How does a nanobody hold a surface made of an exposed strand, a neighbouring helix and a short loop, where greasy side chains lie among acidic and basic ones? That is the problem posed by this site on an anti-sigma factor antagonist from Streptomycetaceae.

Target sequence: MSTLGINVSEAPPRTTIALTGELDLETCPQVTTVTDELRLRGTTLRVDLSGVTFIGSTSLNMLLSLRLRAEAEGGTLELTGLQHQAERVLALTGTRDLFRILPSVPPVAPGVVGACC

Starting nanobody (VHH): EVQLQASGGGLVQAGGSLRLSCAASGRDASNHHFAWFRQAPGKEREFVTAIYAGTNAQSYTDSVKGRFTISRDNAKNTVYLEMNSLKPEDTAVYYCATNPAGGRFRFSDPSDYDYWGQGTQVTVSS

Co-folded model of the target and the binder:
Amino acid sequence: MSTLGINVSEAPPRTTIALTGELDLETCPQVTTVTDELRLRGTTLRVDLSGVTFIGSTSLNMLLSLRLRAEAEGGTLELTGLQHQAERVLALTGTRDLFRILPSVPPVAPGVVGACC
Amino acid sequence: EVQLQASGGGLVQAGGSLRLSCAASGRDASNHHFAWFRQAPGKEREFVTAIYAGTNAQSYTDSVKGRFTISRDNAKNTVYLEMNSLKPEDTAVYYCATNPAGGRFRFSDPSDYDYWGQGTQVTVSS
């Protein structure tokens, strides 16, 4: 059974959705249920994929649809935290240029606290 | 119509834990977003956390992230707030609030919630 953690942070005009776990046919509807409840007019919606190691056609279609909706409503969609596999999927499908993608900067500096190993 | 009953507050030492409950009664409470707000003496009511209708999606204010966990038991129509590593600044009356799904709103805005519980006191001693 696929599981997905969804954390929403609101700091207007930005709303960040942090996704953790599996983003697939079974879990993508859970994200859509959340985003349907969000006011996107005047909002920069940031989807943080740092907790998602794989994306496929279902998750890509969901992200493309969300981008179109955000723009239609007068907002924007940003992606952040893309891992290597996700970046390859966007490149191979020719969709990378359709998204506003933020640089991959970790939100925490893992080498500071956990560097003992 | 939804009625909310919050409970589980009390006095606890800093570093301790508490679990708050918000029991909902009324039709179709499972199709509602739920949130916890808190109000310290002399301060405005502030957002703590929310759980979304129909999903496991959650929101947390920065000051409680990693220490507090919201959860929902749909069978009991009850929402819980697990509070760990409590600090004196967490002292407040905690209110649960709810709003039906289907409207576009900001979850951290108390004016967007239709129904409120009476609150339960949490006091964290140093």
């Amino acid at each position: 059974m696929s599981t997905l953690g969804i954390n929403v942070s609101e700091a207007p005009p930005r709303t960040t959705i942090a996704l953790t776990g599996e983003l697939d046919l079974e879990t993508c509807p859970q994200v859509t249920t959340v985003t349907d409840e969000l006011r996107l007019r005047g909002t920069t919606l940031r989807v943080d994929l740092s907790g998602v190691t794989f994306i496929g056609s279902t998750s890509l279609n969901m992200l493309l649809s969300l981008r179109l909706r955000a723009e239609a409503e007068g907002g924007t969609l940003e992606l952040t935290g893309l891992q290597h596999q996700a970046e390859r999927v966007l490149a191979l499908t020719g969709t990378r240029d359709l998204f506003r993608i933020l640089p991959s900067v970790p939100p925490v500096a893992p080498g500071v606290v956990g560097a003992c190993c | 119509e939804v009625q909310l009953q919050a409970s589980g507050g009390g006095l606890v030492q800093a570093g301790g834990s508490l679990r708050l409950s918000c029991a909902a009664s009324g039709r179709d409470a499972s199709n509602h977003h739920f949130a916890w707000f808190r109000q310290a003496p002399g301060k405005e009511r502030e957002f703590v956390t929310a759980i979304y209708a129909g999903t496991n999606a959650q929101s947390y204010t920065d000051s409680v992230k990693g220490r507090f966990t919201i959860s929902r038991d749909n069978a009991k129509n009850t929402v819980y707030l697990e509070m760990n590593s409590l600090k004196p600044e967490d002292t407040a009356v905690y209110y649960c609030a709810t709003n039906p799904a289907g409207g576009r709103f900001r979850f951290s805005d108390p004016s967007d919630y239709d129904y409120w519980g009476q609150g339960t006191q949490v006091t964290v001693s140093s």

Every structure and effect described here comes from computational prediction, with nothing measured. Residues are numbered sequentially along each chain, not by an antibody convention. Each design makes one replacement in the incumbent, the best binder so far, whose recognition loops are called CDR1, CDR2 and CDR3.

## Ser59→Thr

Q: Would Ser59→Thr, in CDR2, tighten or loosen the grip on the target?

A: Loosen it, the prediction says. Serine hydrogen-bonds to the backbone of target Val8. With threonine the binder cannot be placed reliably, so there are no new contacts to compare. A branch so near the backbone may fit poorly against the strand. Serine stays.

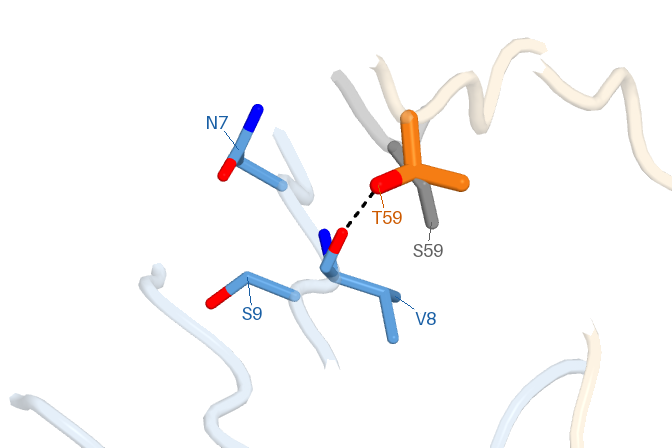
Ser59→Thr, with the old side chain in gray, the new one in orange, and target Asn7, Val8 and Ser9 in blue. Dashes in these pictures mark polar contacts in a single prediction; a bond that most other predictions lack is treated as absent in the text.

## Ser59→Asn

Q: Does Ser59→Asn sacrifice binding strength?

A: No, predicted strength is about preserved. Asparagine gives up the hydrogen bond to target Val8 and rests against that residue instead. Meanwhile, binder Lys65 gains a hydrogen bond to target Ser9, and binder Phe107 reaches target Glu37 and Leu38, which may offset the loss. The starting design remains the incumbent.

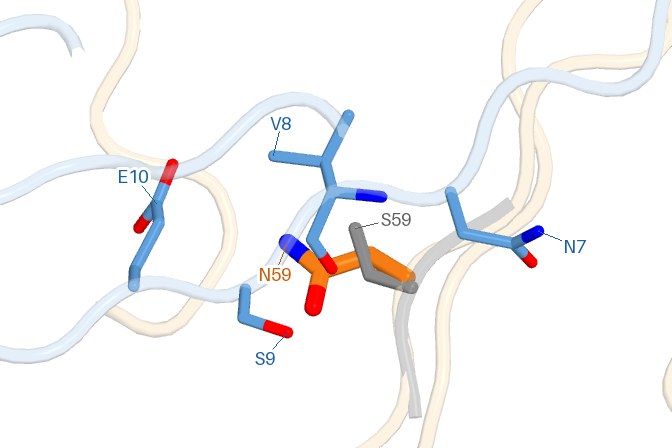
Ser59→Asn beside target Asn7, Val8, Ser9 and Glu10.

## Arg104→Ile

Q: How would Arg104→Ile, in CDR3, change the binder's engagement with the target?

A: It greatly strengthens modelled engagement. Arginine forms a salt bridge with target Glu73, hydrogen-bonds to the backbone of target Asp36 and lies against target Leu38 and Arg39, but its positive charge sits near target Arg69. Isoleucine keeps only the Arg39 contact.

Elsewhere, binder Thr55 and Asn56 gain hydrogen bonds to the backbones of target Gln30 and Leu4, respectively. Binder Arg106 loses its bond to target Thr43 but is no longer close to the like charge of target Arg39. Relief from repulsion plausibly lets the whole binder seat better, outweighing the lost salt bridge. This design becomes the incumbent.

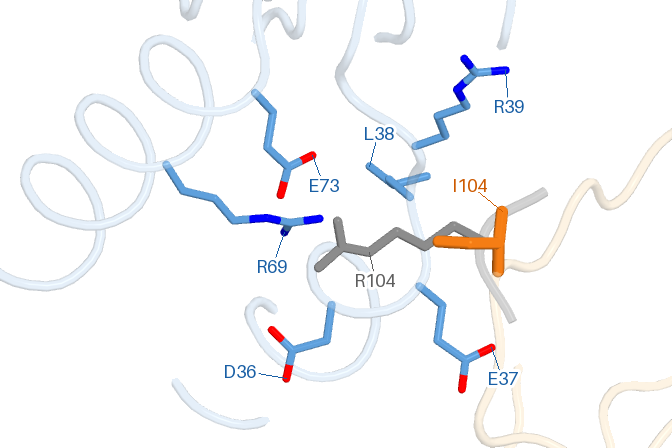
Arg104→Ile with target Asp36 through Arg39, Arg69 and Glu73.

## Thr55→Val

Q: Would Thr55→Val, in CDR2, count as an affinity-maturing change?

A: Yes, it matures predicted affinity. Valine has nearly threonine's shape, with a methyl in place of the hydroxyl. It loses the hydrogen bond to the backbone of target Gln30 but still leans on Gln30 and Thr33 in the target helix. Binder Asn56 gains a main-chain hydrogen bond with target Ile6, suggesting that a nonpolar contact with the helix helps CDR2 align with the strand. Val55 is carried forward.

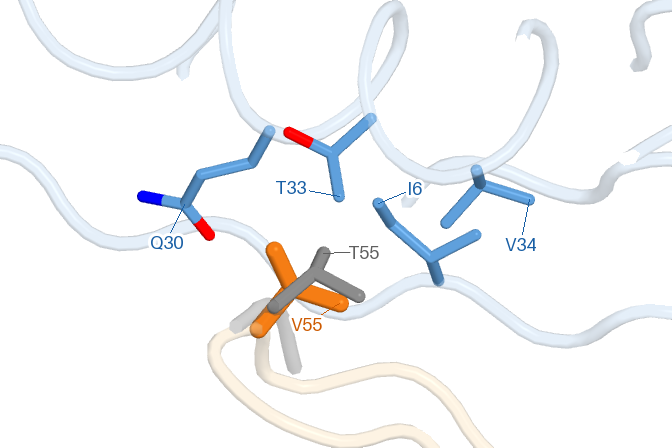
Thr55→Val among target Ile6, Gln30, Thr33 and Val34.

## Phe107→Trp

Q: Does Phe107→Trp, in CDR3, help, hurt or make no difference?

A: It hurts predicted binding. Phenylalanine lies across target Val8, Ser9 and Glu10. Tryptophan loses the Ser9 contact, although its backbone and that of binder Ser108 gain hydrogen bonds to target Glu10. The larger ring may sit less evenly on the strand, at a cost those bonds do not repay. Phe107 stays.

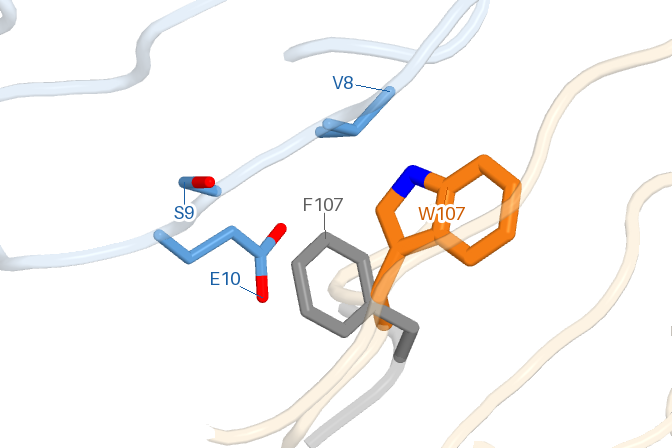
Phe107→Trp against target Val8, Ser9 and Glu10.

## Ile104→Tyr

Q: Would Ile104→Tyr tighten or loosen the grip?

A: Likely neither, as modelled. Tyrosine touches target Glu37, Leu38 and Arg39, just as isoleucine does in the incumbent. Since an aliphatic and an aromatic side chain perform alike, the earlier gain here probably owes more to removing arginine than to isoleucine's particular shape. Ile104 is kept.

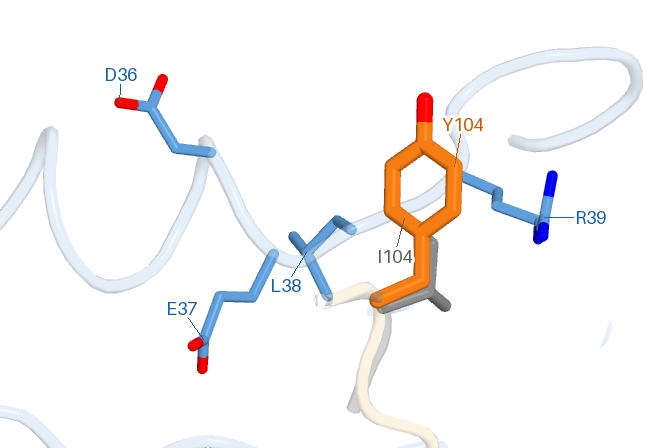
Ile104→Tyr near target Asp36, Glu37, Leu38 and Arg39.

## Ala29→Val

Q: Does Ala29→Val, in CDR1, sacrifice binding strength?

A: No, computed strength improves. Neither residue makes a consistent contact with the target, so the contacts do not explain the gain. An effect on the binder's own loop packing is conceivable but unproven. Val29 joins the incumbent.

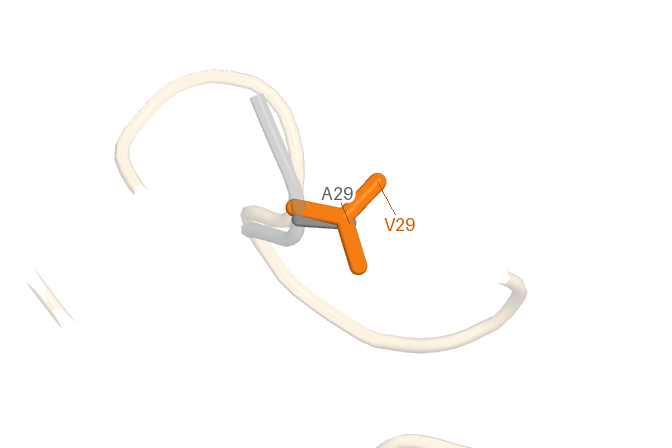
Ala29→Val, with no target residue near enough to be drawn.

## Ala57→Ile

Q: How would Ala57→Ile, in CDR2, change engagement with the target?

A: It sharply weakens predicted engagement. Alanine nestles against target Ile6, flanked by binder Asn56 and Gln58, which pair their backbones with the target strand. Isoleucine yields no trustworthy arrangement of the complex. A reasonable inference is that its bulk cannot fit where the chains run so close. Ala57 stays.

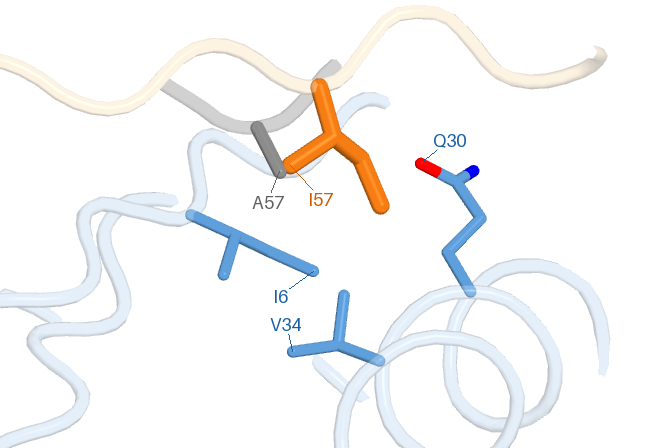
Ala57→Ile with target Ile6, Gln30 and Val34.

## Ser108→Arg

Q: Would Ser108→Arg, in CDR3, be an affinity-maturing change?

A: No, expected affinity stays about flat. Serine hydrogen-bonds to target Glu10, whereas arginine simply rests against it, without the salt bridge that opposite charges might promise. Binder Phe107 also loses touch with target Ser9. The incumbent is unchanged.

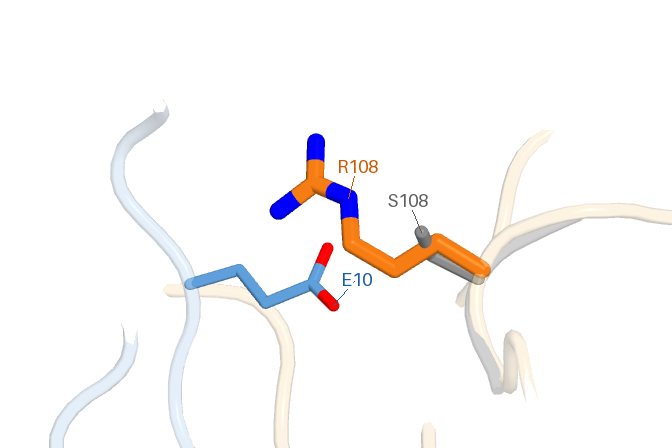
Ser108→Arg next to target Glu10.

## Ser59→Phe

Q: How does Ser59→Phe rate: helpful, harmful or neutral?

A: Very harmful to modelled binding. The ring keeps serine's contact with target Val8 but cannot hydrogen-bond to its backbone. Binder Tyr52 leaves target Val8 and gains a bond to the backbone of target Val34, while binder Ile104 and Phe107 lose target Glu37 and Ser9, respectively. Such scattered changes suggest that the bulky ring disturbs the seating of both CDR2 and CDR3. Ser59 stays.

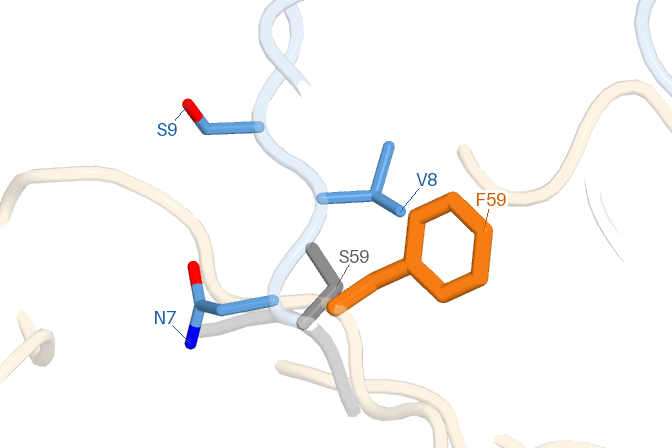
Ser59→Phe alongside target Asn7, Val8 and Ser9.

## Phe105→Val

Q: Would Phe105→Val, in CDR3, tighten or loosen the hold on the target?

A: Loosen it considerably, by prediction. Phenylalanine presses on target Glu37 and shares a main-chain hydrogen bond with it. Valine loses both interactions and touches target Arg39 instead. New contacts elsewhere, including binder His33 against target Glu37, do not compensate. The ring may hold the loop where its backbone can bond, which would explain how a side-chain change breaks a main-chain interaction. Phe105 is retained.

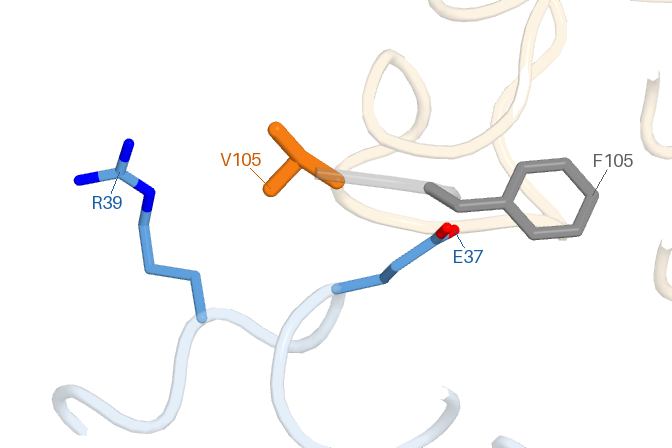
Phe105→Val by target Glu37 and Arg39.

## Ser108→Glu

Q: Does Ser108→Glu sacrifice binding strength?

A: No, predicted strength is roughly preserved. The hydrogen bond to target Glu10 gives way to a close approach of like charges, at little apparent cost. With serine, arginine and glutamate all faring similarly, this position may be exposed enough for water to screen its charge. The incumbent keeps serine.

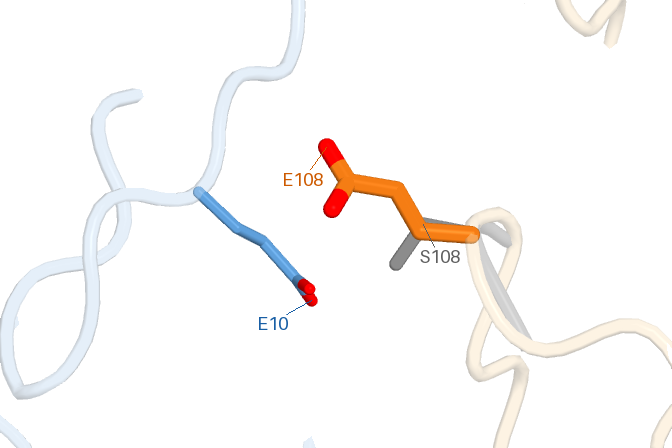
Ser108→Glu beside target Glu10.

## Ser59→Glu

Q: How would Ser59→Glu alter the binder's engagement?

A: It greatly weakens computed engagement. Glutamate still touches target Val8, but its hydrogen bond goes to the backbone of target Glu10, bringing negative charges together. Binder Phe107 comes off target Val8 and Ser9, and binder Phe105 no longer presses on target Glu37. The longer side chain probably unsettles CDR3, with repulsion perhaps adding to the cost. The replacement is dropped.

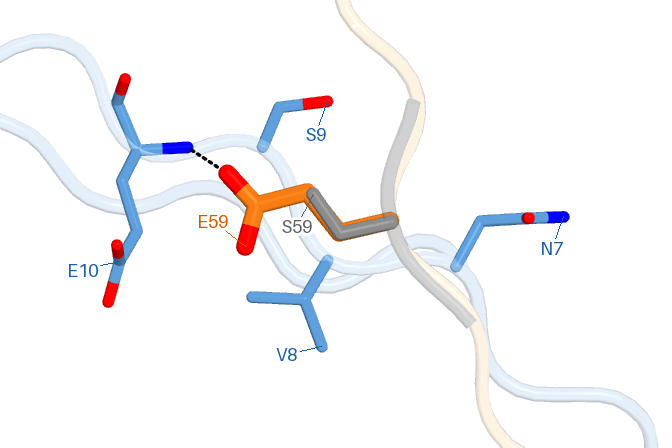
Ser59→Glu with target Asn7, Val8, Ser9 and Glu10.

## Phe105→Pro

Q: Would Phe105→Pro be considered affinity-maturing?

A: No, it severely erodes predicted affinity. Proline, which has no backbone amide hydrogen to donate, loses the main-chain bond to target Glu37 and only grazes the target. Neighbouring binder Ile104 also slips off target Glu37 and Arg39. As with valine, losing the ring and the backbone bond together seems to unmoor this part of CDR3. Phe105 remains.

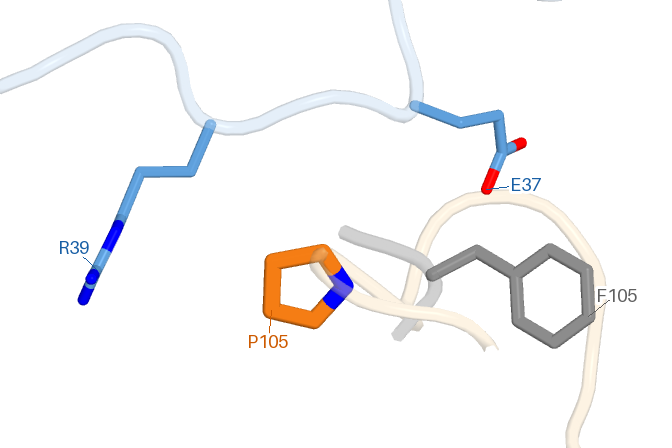
Phe105→Pro near target Glu37 and Arg39.

## Ala101→Val

Q: Does Ala101→Val, in CDR3, help, hurt or come out neutral?

A: It hurts expected binding. Both residues merely brush target Glu37, and the only new contact is a hydrogen bond from the backbone of binder Ser108 to target Glu10. The contacts leave this decline unexplained. Ala101 stays.

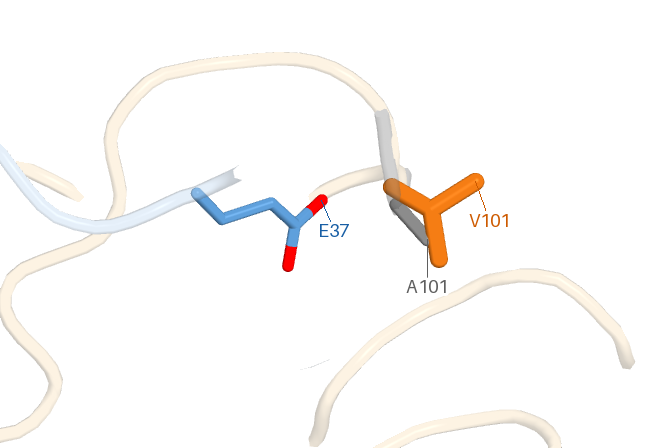
Ala101→Val with target Glu37.

## Ser59→His

Q: Would Ser59→His tighten or loosen the grip?

A: Loosen it a great deal, as modelled. Histidine keeps the hydrogen bond to the backbone of target Val8 and also bonds to and touches target Ser9, while binder Phe107 loses its contact there. Asparagine is tolerated without the Val8 bond and histidine fares badly with it, so size and shape probably matter more than that bond. Serine is kept.

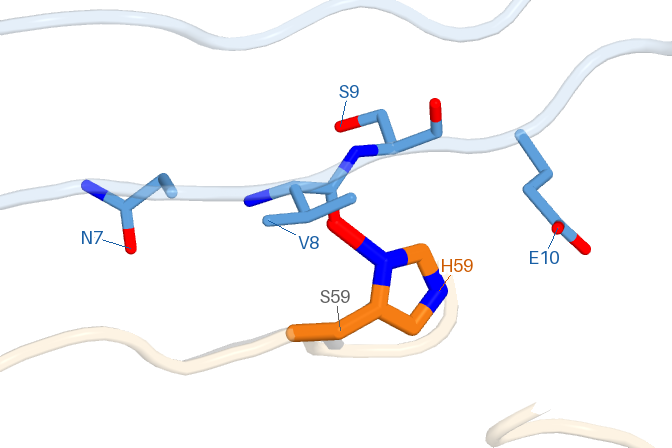
Ser59→His along target Asn7, Val8, Ser9 and Glu10.

## Ala57→Leu

Q: Does Ala57→Leu sacrifice binding strength?

A: Yes, much of the predicted strength is lost. Where alanine sits against target Ile6, leucine leaves the binder without a dependable placement. Leucine branches farther from the backbone than isoleucine yet also fares very poorly, which points to bulk as the likely problem. Ala57 stays.

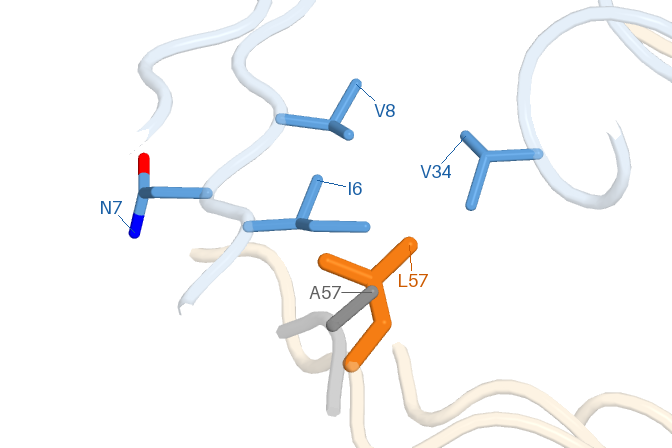
Ala57→Leu among target Ile6, Asn7, Val8 and Val34.

## What the target asks of a binder

The best design combines Arg104→Ile, Thr55→Val and Ala29→Val. It is predicted to bind far better than the start, and its interface is modelled with confidence.

Final sequence: EVQLQASGGGLVQAGGSLRLSCAASGRDVSNHHFAWFRQAPGKEREFVTAIYAGVNAQSYTDSVKGRFTISRDNAKNTVYLEMNSLKPEDTAVYYCATNPAGGIFRFSDPSDYDYWGQGTQVTVSS

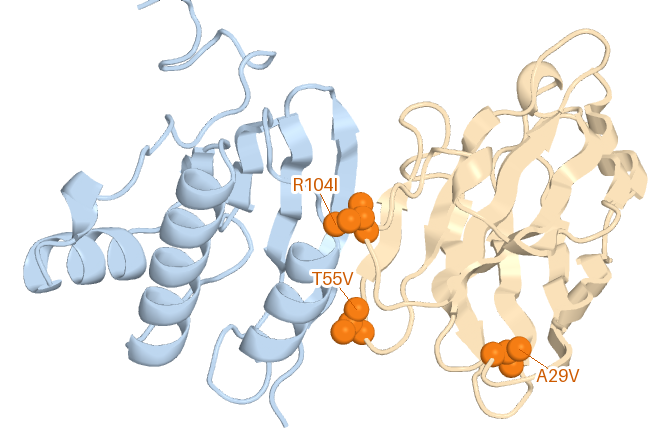
The whole final complex, with the target in pale blue, the binder in pale orange, and the side chains that differ from the start as orange spheres.

The predictions favor a binder whose CDR2 runs close along the target strand, with binder Asn56 and Gln58 bonding to its backbone between target Leu4 and Val8. That closeness appears to call for alanine at binder position 57 and a small polar residue, serine or asparagine, at 59. Binder Tyr52 spans target Val8 and Val34, and nonpolar valine at binder position 55 suits the helix better than threonine.

In CDR3, the predictions favor an uncharged side chain such as isoleucine or tyrosine at 104, beside the target's arginines. They also favor phenylalanine at 105, which joins binder His33 and Gly102 in holding target Glu37, and phenylalanine at 107, lying across the strand. Binder position 108 accepts either charge. Valine at binder position 29 and alanine at 101 are preferred for reasons the contacts do not reveal.

The predicted liabilities in the binder are bulk at 57, threonine or a long or ringed side chain at 59, arginine at 104, valine or proline at 105, and tryptophan at 107. At this site, an extra hydrogen bond or salt bridge seems to count for little if it comes with a poorer fit or a nearby like charge.